Engineer: The target is a bacterial recombinase, with this sequence: MKWTVSIRARAEADLAEAQQWYNRQQPGLGENFLDEIGRAVDILTHCPDLHPVYYRGFRRVLCRRFPYKIFYRIDDDQVIVFRVLHARRDHPQHLPG

The starting minibinder is: DDEEELKKQKKLIKEMKEIIEEAKKKGKKAYEEAKKKIKKLGEKLPPIITQIFLRKLKKVASQ

In silico complex, binder last:
Amino acid sequence: MKWTVSIRARAEADLAEAQQWYNRQQPGLGENFLDEIGRAVDILTHCPDLHPVYYRGFRRVLCRRFPYKIFYRIDDDQVIVFRVLHARRDHPQHLPG
Amino acid sequence: DDEEELKKQKKLIKEMKEIIEEAKKKGKKAYEEAKKKIKKLGEKLPPIITQIFLRKLKKVASQ
């Protein structure tokens, strides 16, 4: 494991909001969502450059089981997650400049 | 301030990685102790980080 994944406060809020929303739809569904995010993040600790740069250094990965994208940048030995957004909200305006 | 938080996360996450590696060496008997250590460190981290490392430990335990 060569990279460390860190989560910015805004991305932490994104995850909490999504988890709460899924749990309101069905008990336990928010945990399934976080499991999928965790799986995606684990992949990033090994192959963070697998996905091309999307916008101003930001890369994105689409989750398999939930319609969410993880937006991140690579900074030396760190992968920094900036946002976790629903796929219909995939616009650069949600990323810092 | 974000930079200081990210620096704290990096340090604590490195500690969590070491806990996982030690549990791999010691085997299943060490998994409950490793789980407690990860949860304690996770008190200072975003909850998603703790969940990620608990999943990693569970995978190690199933091997």

Analyst: All structures and binding effects discussed here are computed predictions, not measurements.

Engineer: Should I expect L6Q in the binder to leave binding intact, or change it?

Analyst: Expect a change for the worse. L6, in the binder's first helix, rests against target R8 and I80. With glutamine, the binder cannot be placed reliably, so its new contacts are unknown. A polar amide may be a poor substitute for leucine against those side-chain carbons.

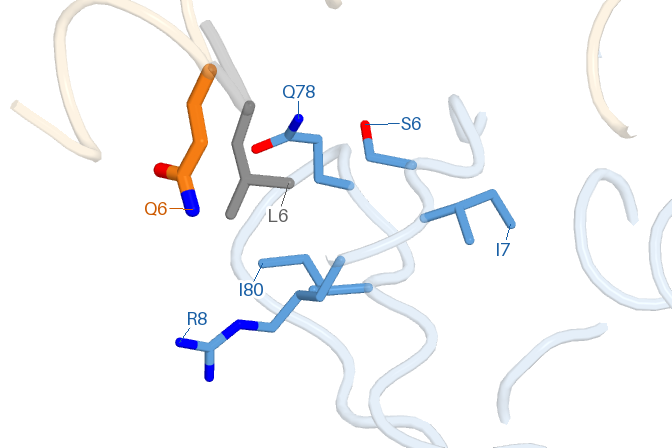
L6Q overlaid on the earlier pose, with the old side chain gray, the new one orange, and target residues including R8 and I80 blue. Each close-up shows one of several predicted models, with close polar atoms joined by dashes; the text follows the consensus of the predictions, so the two can differ.

Engineer: Rate I48W as positive, negative, or null for affinity.

Analyst: Negative, by prediction. I48, in the binder's third helix, meets the hydrophobic target residues L15 and L34. The mutant has no dependable binding arrangement, so I can only infer that tryptophan's large, rigid ring is hard to accommodate.

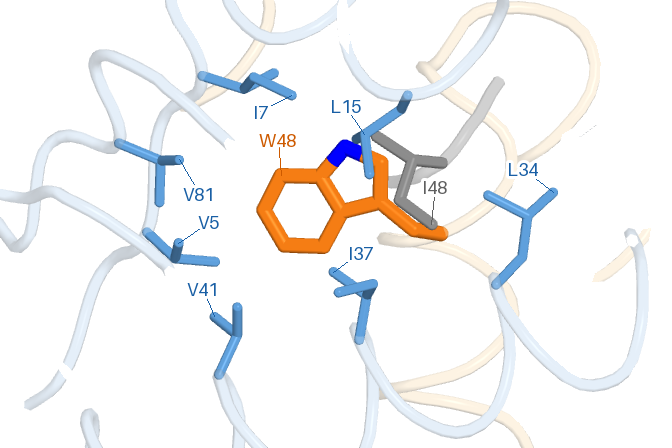
I48W with target residues including I7, L15, L34 and I37.

Engineer: How would binding shift if the binder took on L6N/P47Q?

Analyst: It is predicted to weaken. The pair removes the leucine lying against target R8 and I80, and a proline at the start of the third helix that only grazes target E12. The mutant's placement is uncertain. Losing leucine is a plausible cause, given L6Q, but P47Q may contribute.

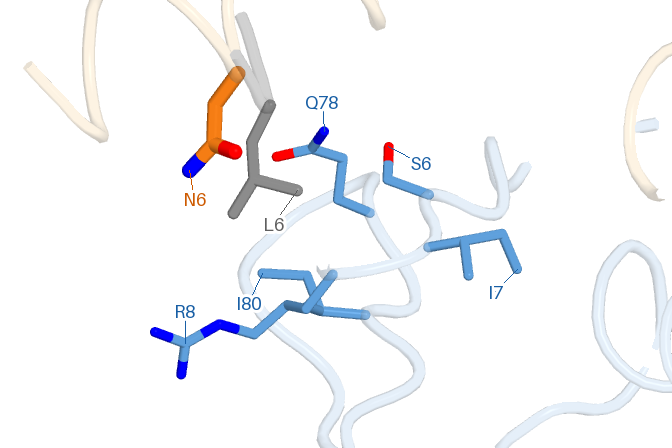
L6N overlaid on the earlier pose, beside target R8, Q78 and I80.

Engineer: Would one anticipate K17Y to bind less well than the starting design?

Analyst: No, much better binding is predicted. K17, in the first helix, hardly reaches target W3 and T4. Tyrosine lies against target M1 and T45 and hydrogen-bonds to D42, suggesting that its ring and hydroxyl engage surface the lysine leaves unused. Binder Q51 also gains a hydrogen bond to target Q19, and binder K56 one to the backbone of target G38. This mutant becomes the current lead.

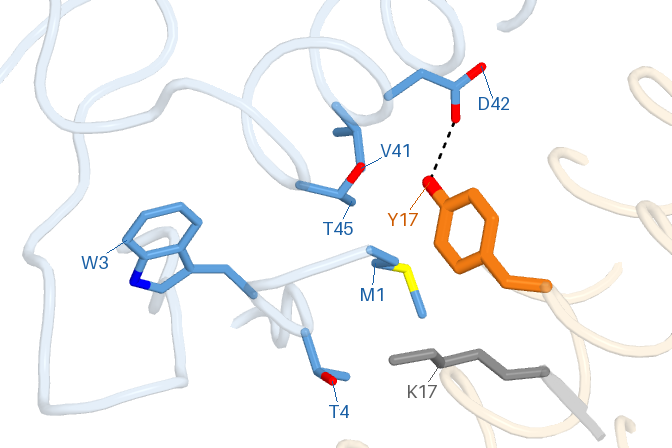
K17Y with target M1, W3, T4, D42 and T45.

Engineer: Suppose someone adds K10Q/I48N. Is that an upgrade for binding?

Analyst: No, the prediction is more of a wash. At binder position 10, glutamine trades a salt bridge with target D77 for hydrogen bonds to target T4 and Q78. Binder N48 keeps contact with target L34 but loses L15. Gains may offset losses, and the current lead still carries only K17Y.

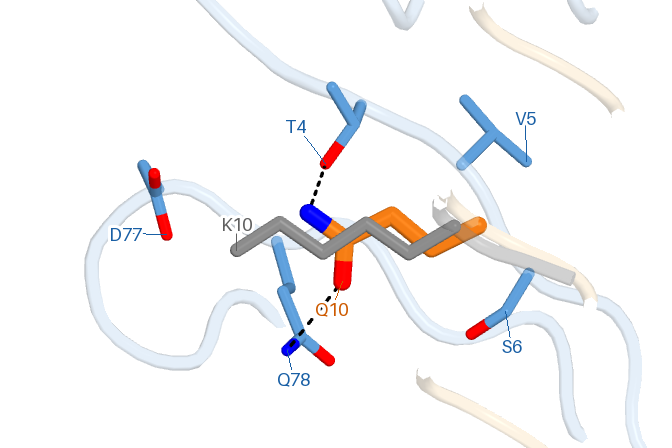
K10Q with target T4, D77 and Q78.

Engineer: Does D2E/Y17Q strengthen binding?

Analyst: Yes, predicted binding strengthens. The longer glutamate at binder position 2 keeps the salt bridge to target R8, lies along that side chain, and hydrogen-bonds to the backbone of target A9. Binder Q17 exchanges the tyrosine's contacts for a hydrogen bond to the backbone of target W3, while binder E21 gains a salt bridge with target K2. Either substitution could be responsible, and both go forward in the current lead.

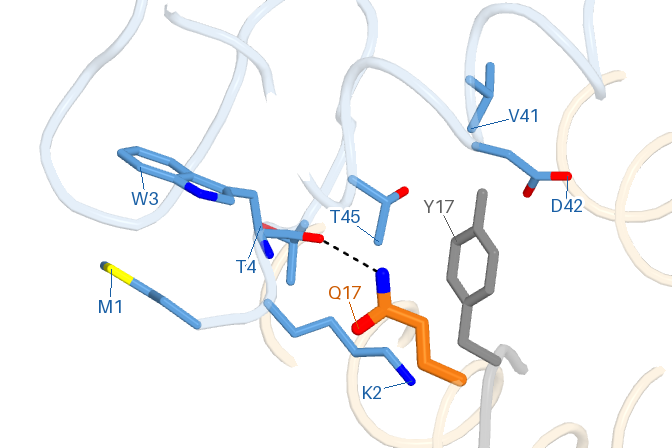
Y17Q with target M1, K2, W3, D42 and T45.

Engineer: Should I expect K59Y to leave binding intact, or change it?

Analyst: Expect it to worsen. K59, in the binder's third helix, sits near the similarly positive target R39, whereas tyrosine makes no lasting target contact. Removing a repulsion would ordinarily help, so the contacts do not explain this result.

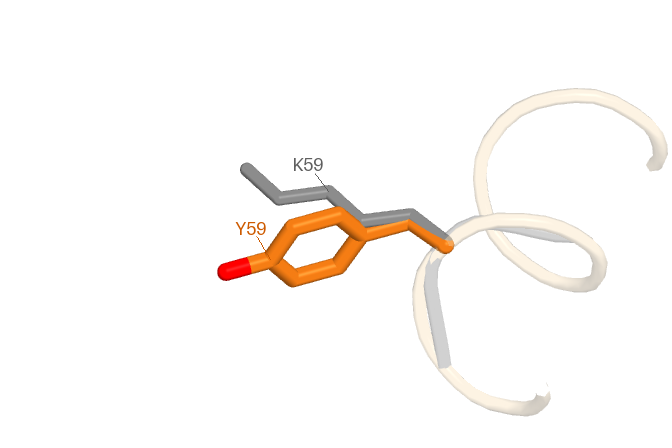
K59Y with the old binder overlaid on the new pose and no target residue near enough to draw.

Engineer: Is Q9N positive, negative, or null for affinity?

Analyst: Strongly negative, as computed. Q9, in the first helix, lies against target S6 and hydrogen-bonds to the backbone of target I7, both in a strand. Asparagine, one carbon shorter, bonds to target E12 instead. Binder I13 and Q17 also lose their contacts with target T4 and W3. Glutamine's reach may help align the whole helix along that strand.

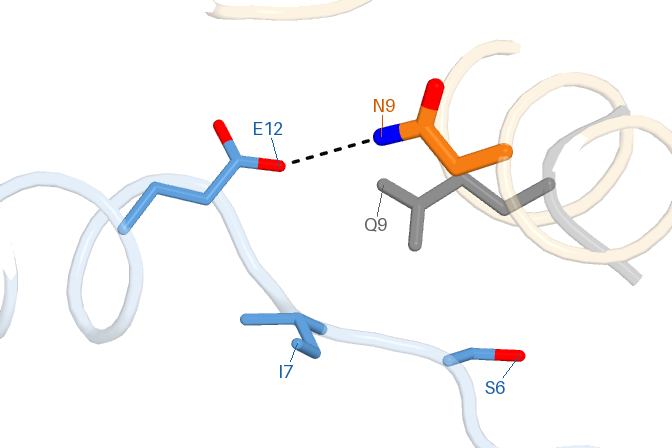
Q9N with target S6, I7 and E12.

Engineer: How would binding shift with I13V/K56V?

Analyst: It is predicted to stay about level. Shortening binder I13 leaves only glancing contact with target T4 and V5. Binder position 56 loses its salt bridge to target D42, but valine nestles against target G38, V41 and D42. That close fit may compensate for the losses. Neither substitution is kept.

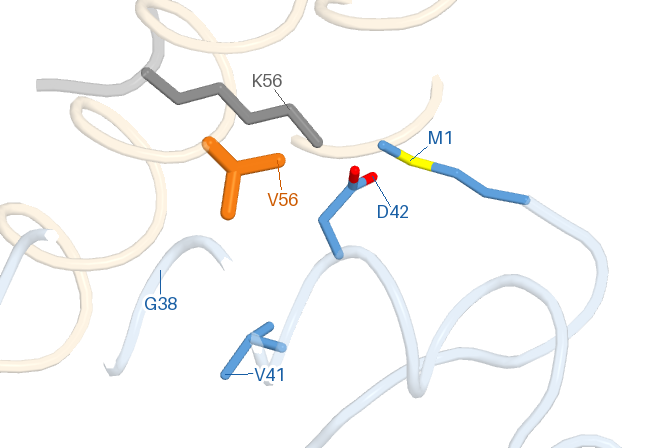
K56V with target M1, G38, V41 and D42.

Engineer: Would one anticipate E2Y/L6Y to bind less well than the current lead?

Analyst: Yes, far weaker binding is predicted. Binder Y2 still touches target R8, but without glutamate's salt bridge or its hydrogen bond to target A9. Binder Y6 still meets target R8 and I80, but the bond from its backbone to target Q78 disappears. The rings seem to preserve contact at the expense of polar interactions, though their separate effects are unknown.

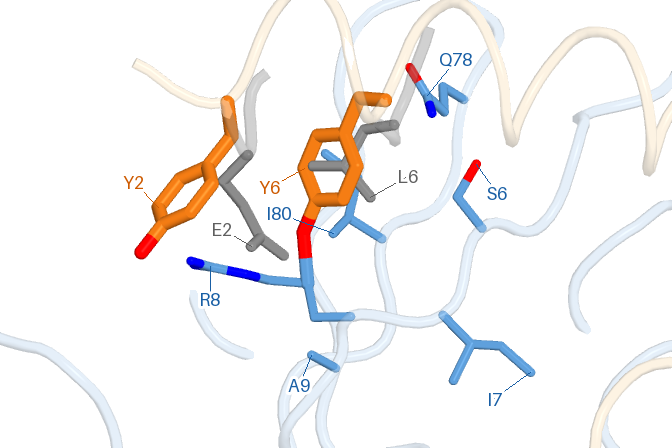
E2Y/L6Y with target R8, A9, Q78 and I80.

Engineer: Suppose someone swaps in L6R. Would that be an upgrade?

Analyst: No, a large predicted downgrade. Arginine only brushes target I80, losing leucine's contact with target R8 and the backbone hydrogen bond to target Q78. A long, positive side chain is probably ill suited to a spot between another arginine and a hydrophobic residue.

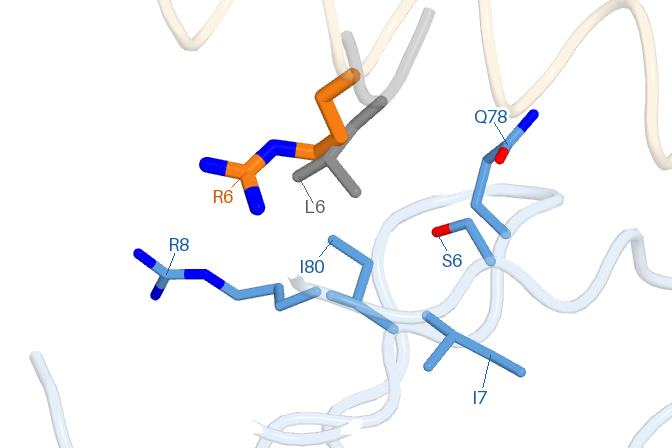
L6R with target R8, Q78 and I80.

Engineer: Does I13V/A61V strengthen binding?

Analyst: No, modelled binding gets weaker. Binder V13 touches target T4 as isoleucine does, and position 61, in the third helix, has no stable target contact with either side chain. Binder Q51 loses its hydrogen bond to target Q19, but the contacts offer no clear explanation, and neither substitution can be singled out.

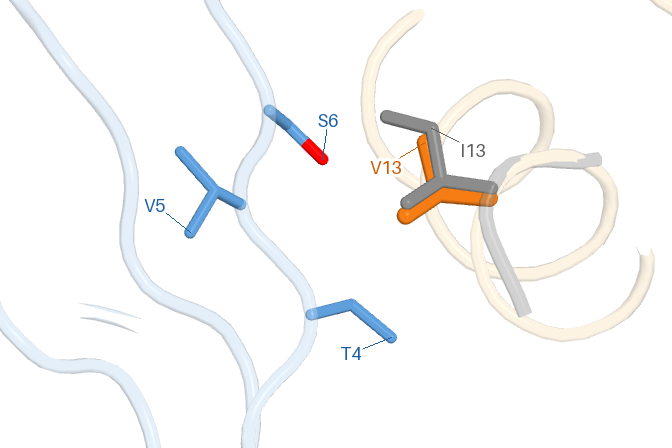
I13V with target T4, V5 and S6.

Engineer: Should I expect E2D/Q9E to leave binding intact, or change it?

Analyst: Expect a large change for the worse. Binder D2 retains the salt bridge with target R8 but loses the close fit against it and the bond to target A9. Binder E9 keeps glutamine's contacts with target S6 and I7, yet brings a negative charge near target E12. Repulsion plausibly contributes, although the shorter acid at position 2 could too.

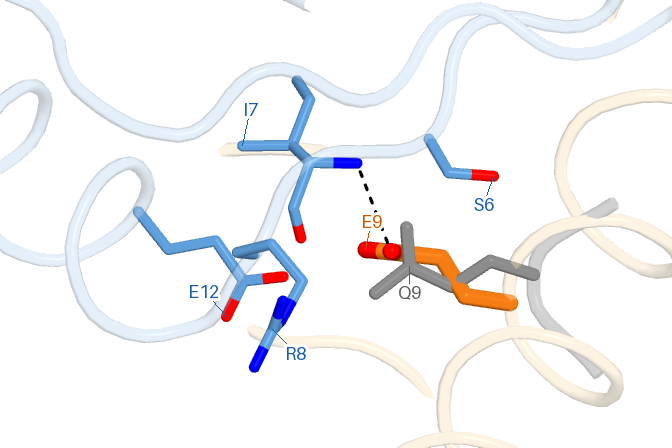
Q9E with target S6, I7, R8 and E12.

Engineer: Rate E2D/I13F as positive, negative, or null for affinity.

Analyst: Negative, according to the prediction. Phenylalanine extends binder position 13's contact from target T4 to V5 and T45 as well. However, binder D2 again keeps only its salt bridge, and binder E21 loses its pairing with target K2. Broader contact at one position does not ensure a better design, though the responsible substitution remains unclear.

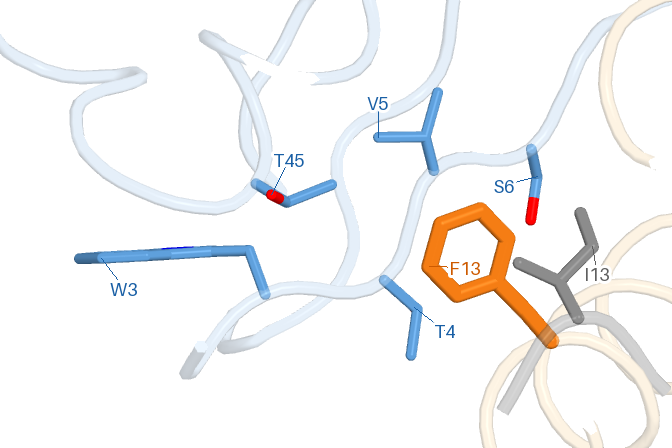
I13F with target T4, V5 and T45.

Engineer: How would binding shift if the binder took on I48K?

Analyst: No real shift is predicted. Lysine loses isoleucine's contact with target L34 but keeps L15, reaches target E12 and A16, and hydrogen-bonds to target Q19, which loses its bond to binder Q51. Lysine's flexible carbon chain may stand in for isoleucine in a way tryptophan's ring cannot. The current lead keeps I48.

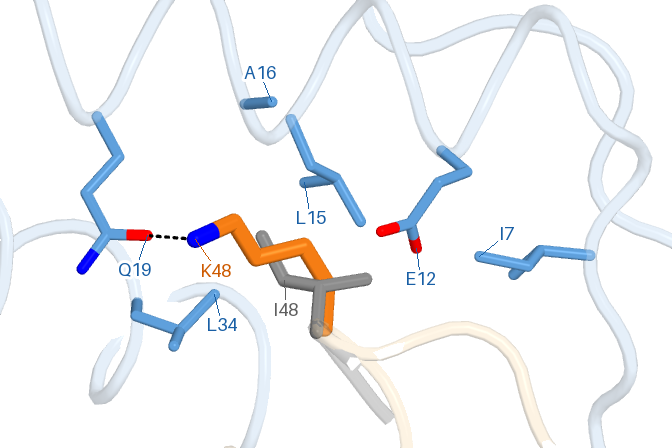
I48K with target E12, L15, A16, Q19 and L34.

Engineer: Would one anticipate F53W to bind less well than the current lead?

Analyst: No, comparable binding is expected. F53, in the third helix, has no persistent target contact, while tryptophan reaches target V41. Meanwhile, binder Q17 loses its bond to target W3, and binder P46 its contact with target I7. These changes may cancel, and F53 stays.

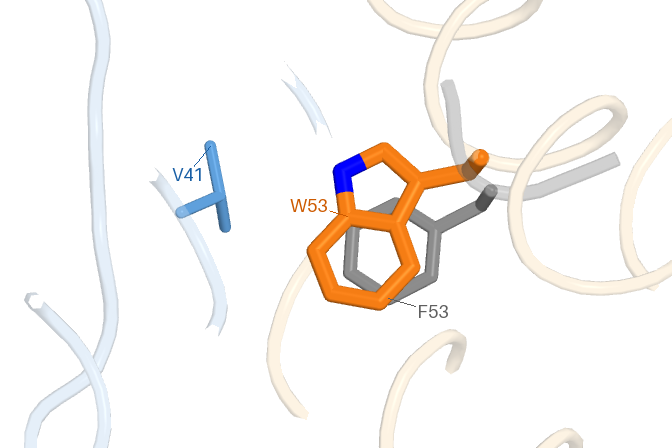
F53W with target V41.

Engineer: Suppose someone swaps in R55K. Is that an upgrade?

Analyst: No, it is computed to be about even. Binder R55 leans on target E31 and forms a salt bridge with D35. Lysine pairs with both acids and touches target L34, while binder Q51 loses its bond to target Q19. Either positive side chain seems to suit this acidic patch. R55 is retained.

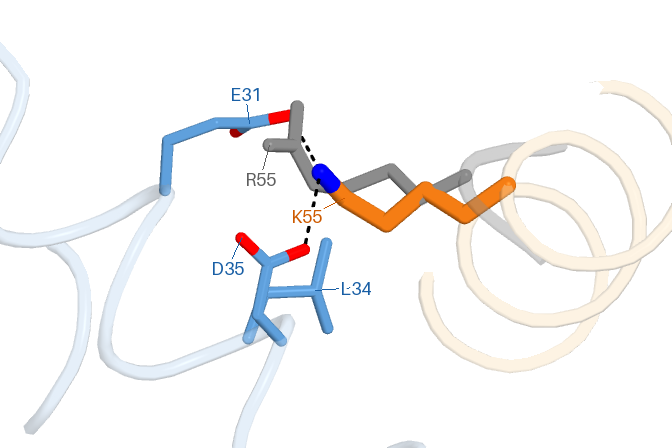
R55K with target E31, L34 and D35.

Engineer: Does L6Q/P47E strengthen binding?

Analyst: No, predicted binding weakens. Binder Q6 only skims target S6 and R8, giving up the contact with target I80 and the backbone bond to Q78. Binder E47 finds no steady partner, where proline lightly touches target E12. This fits a preference for leucine at position 6, although P47E may share the cost.

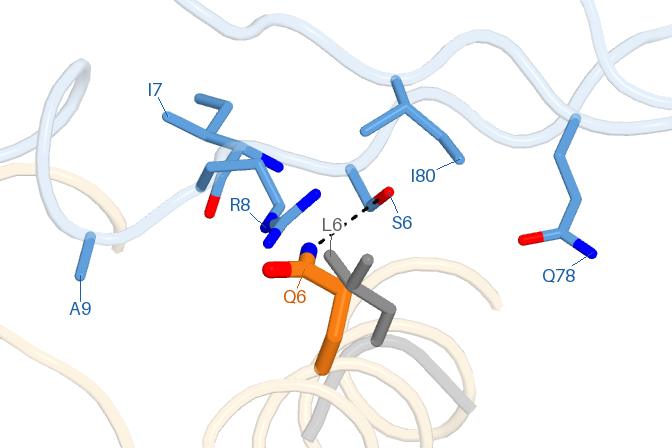
L6Q with target S6, R8, Q78 and I80.

Engineer: Which design comes out best overall?

Analyst: The one carrying D2E/K17Q relative to the start, reached through K17Y and then D2E/Y17Q. It is predicted to bind far better than the starting design, with a confidently modelled interface. Its sequence is: DEEEELKKQKKLIKEMQEIIEEAKKKGKKAYEEAKKKIKKLGEKLPPIITQIFLRKLKKVASQ

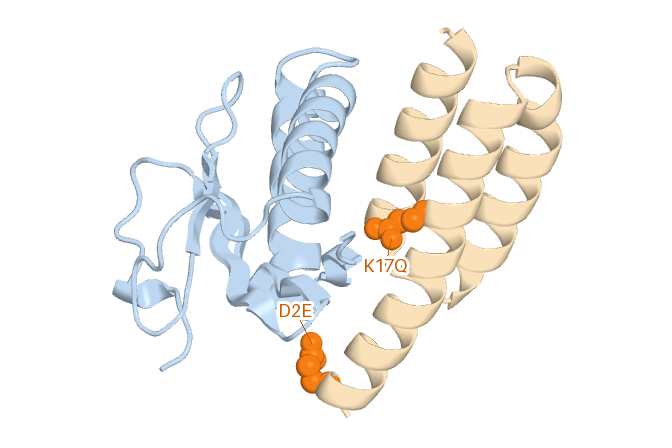
The final complex, with the target pale blue, the binder pale orange and the D2E/K17Q side chains as orange spheres.

Engineer: What does this target want from a binder?

Analyst: The predictions favor a first helix running along the target's N-terminal strand. The clearest preferences are leucine at binder position 6, against target R8 and I80, and glutamine at 9, uncharged and long enough to reach the backbone of target I7. Glutamate at 2 and glutamine at 17 are favored as a pair, each bonding to target backbone. In the best design, binder I13 covers target T4, binder K10 and K14 pair with target D77, and binder E21 pairs with target K2.

The third helix supplies hydrophobic contact, from binder I48 to target L15 and L34 and from binder I49 to target I7, while binder R55 and K56 offer positive charge to target D35 and D42. This helix appears more tolerant: lysine at 48 or 55, or tryptophan at 53, leaves predicted binding about the same.

The predictions argue against glutamine or arginine at binder position 6, a shorter amide at 9, and tryptophan at 48. Tyrosine at 59 is also disfavored, for unclear reasons. An acid at 9 and tyrosines at 2 and 6 deserve caution too, though that evidence comes only from paired substitutions.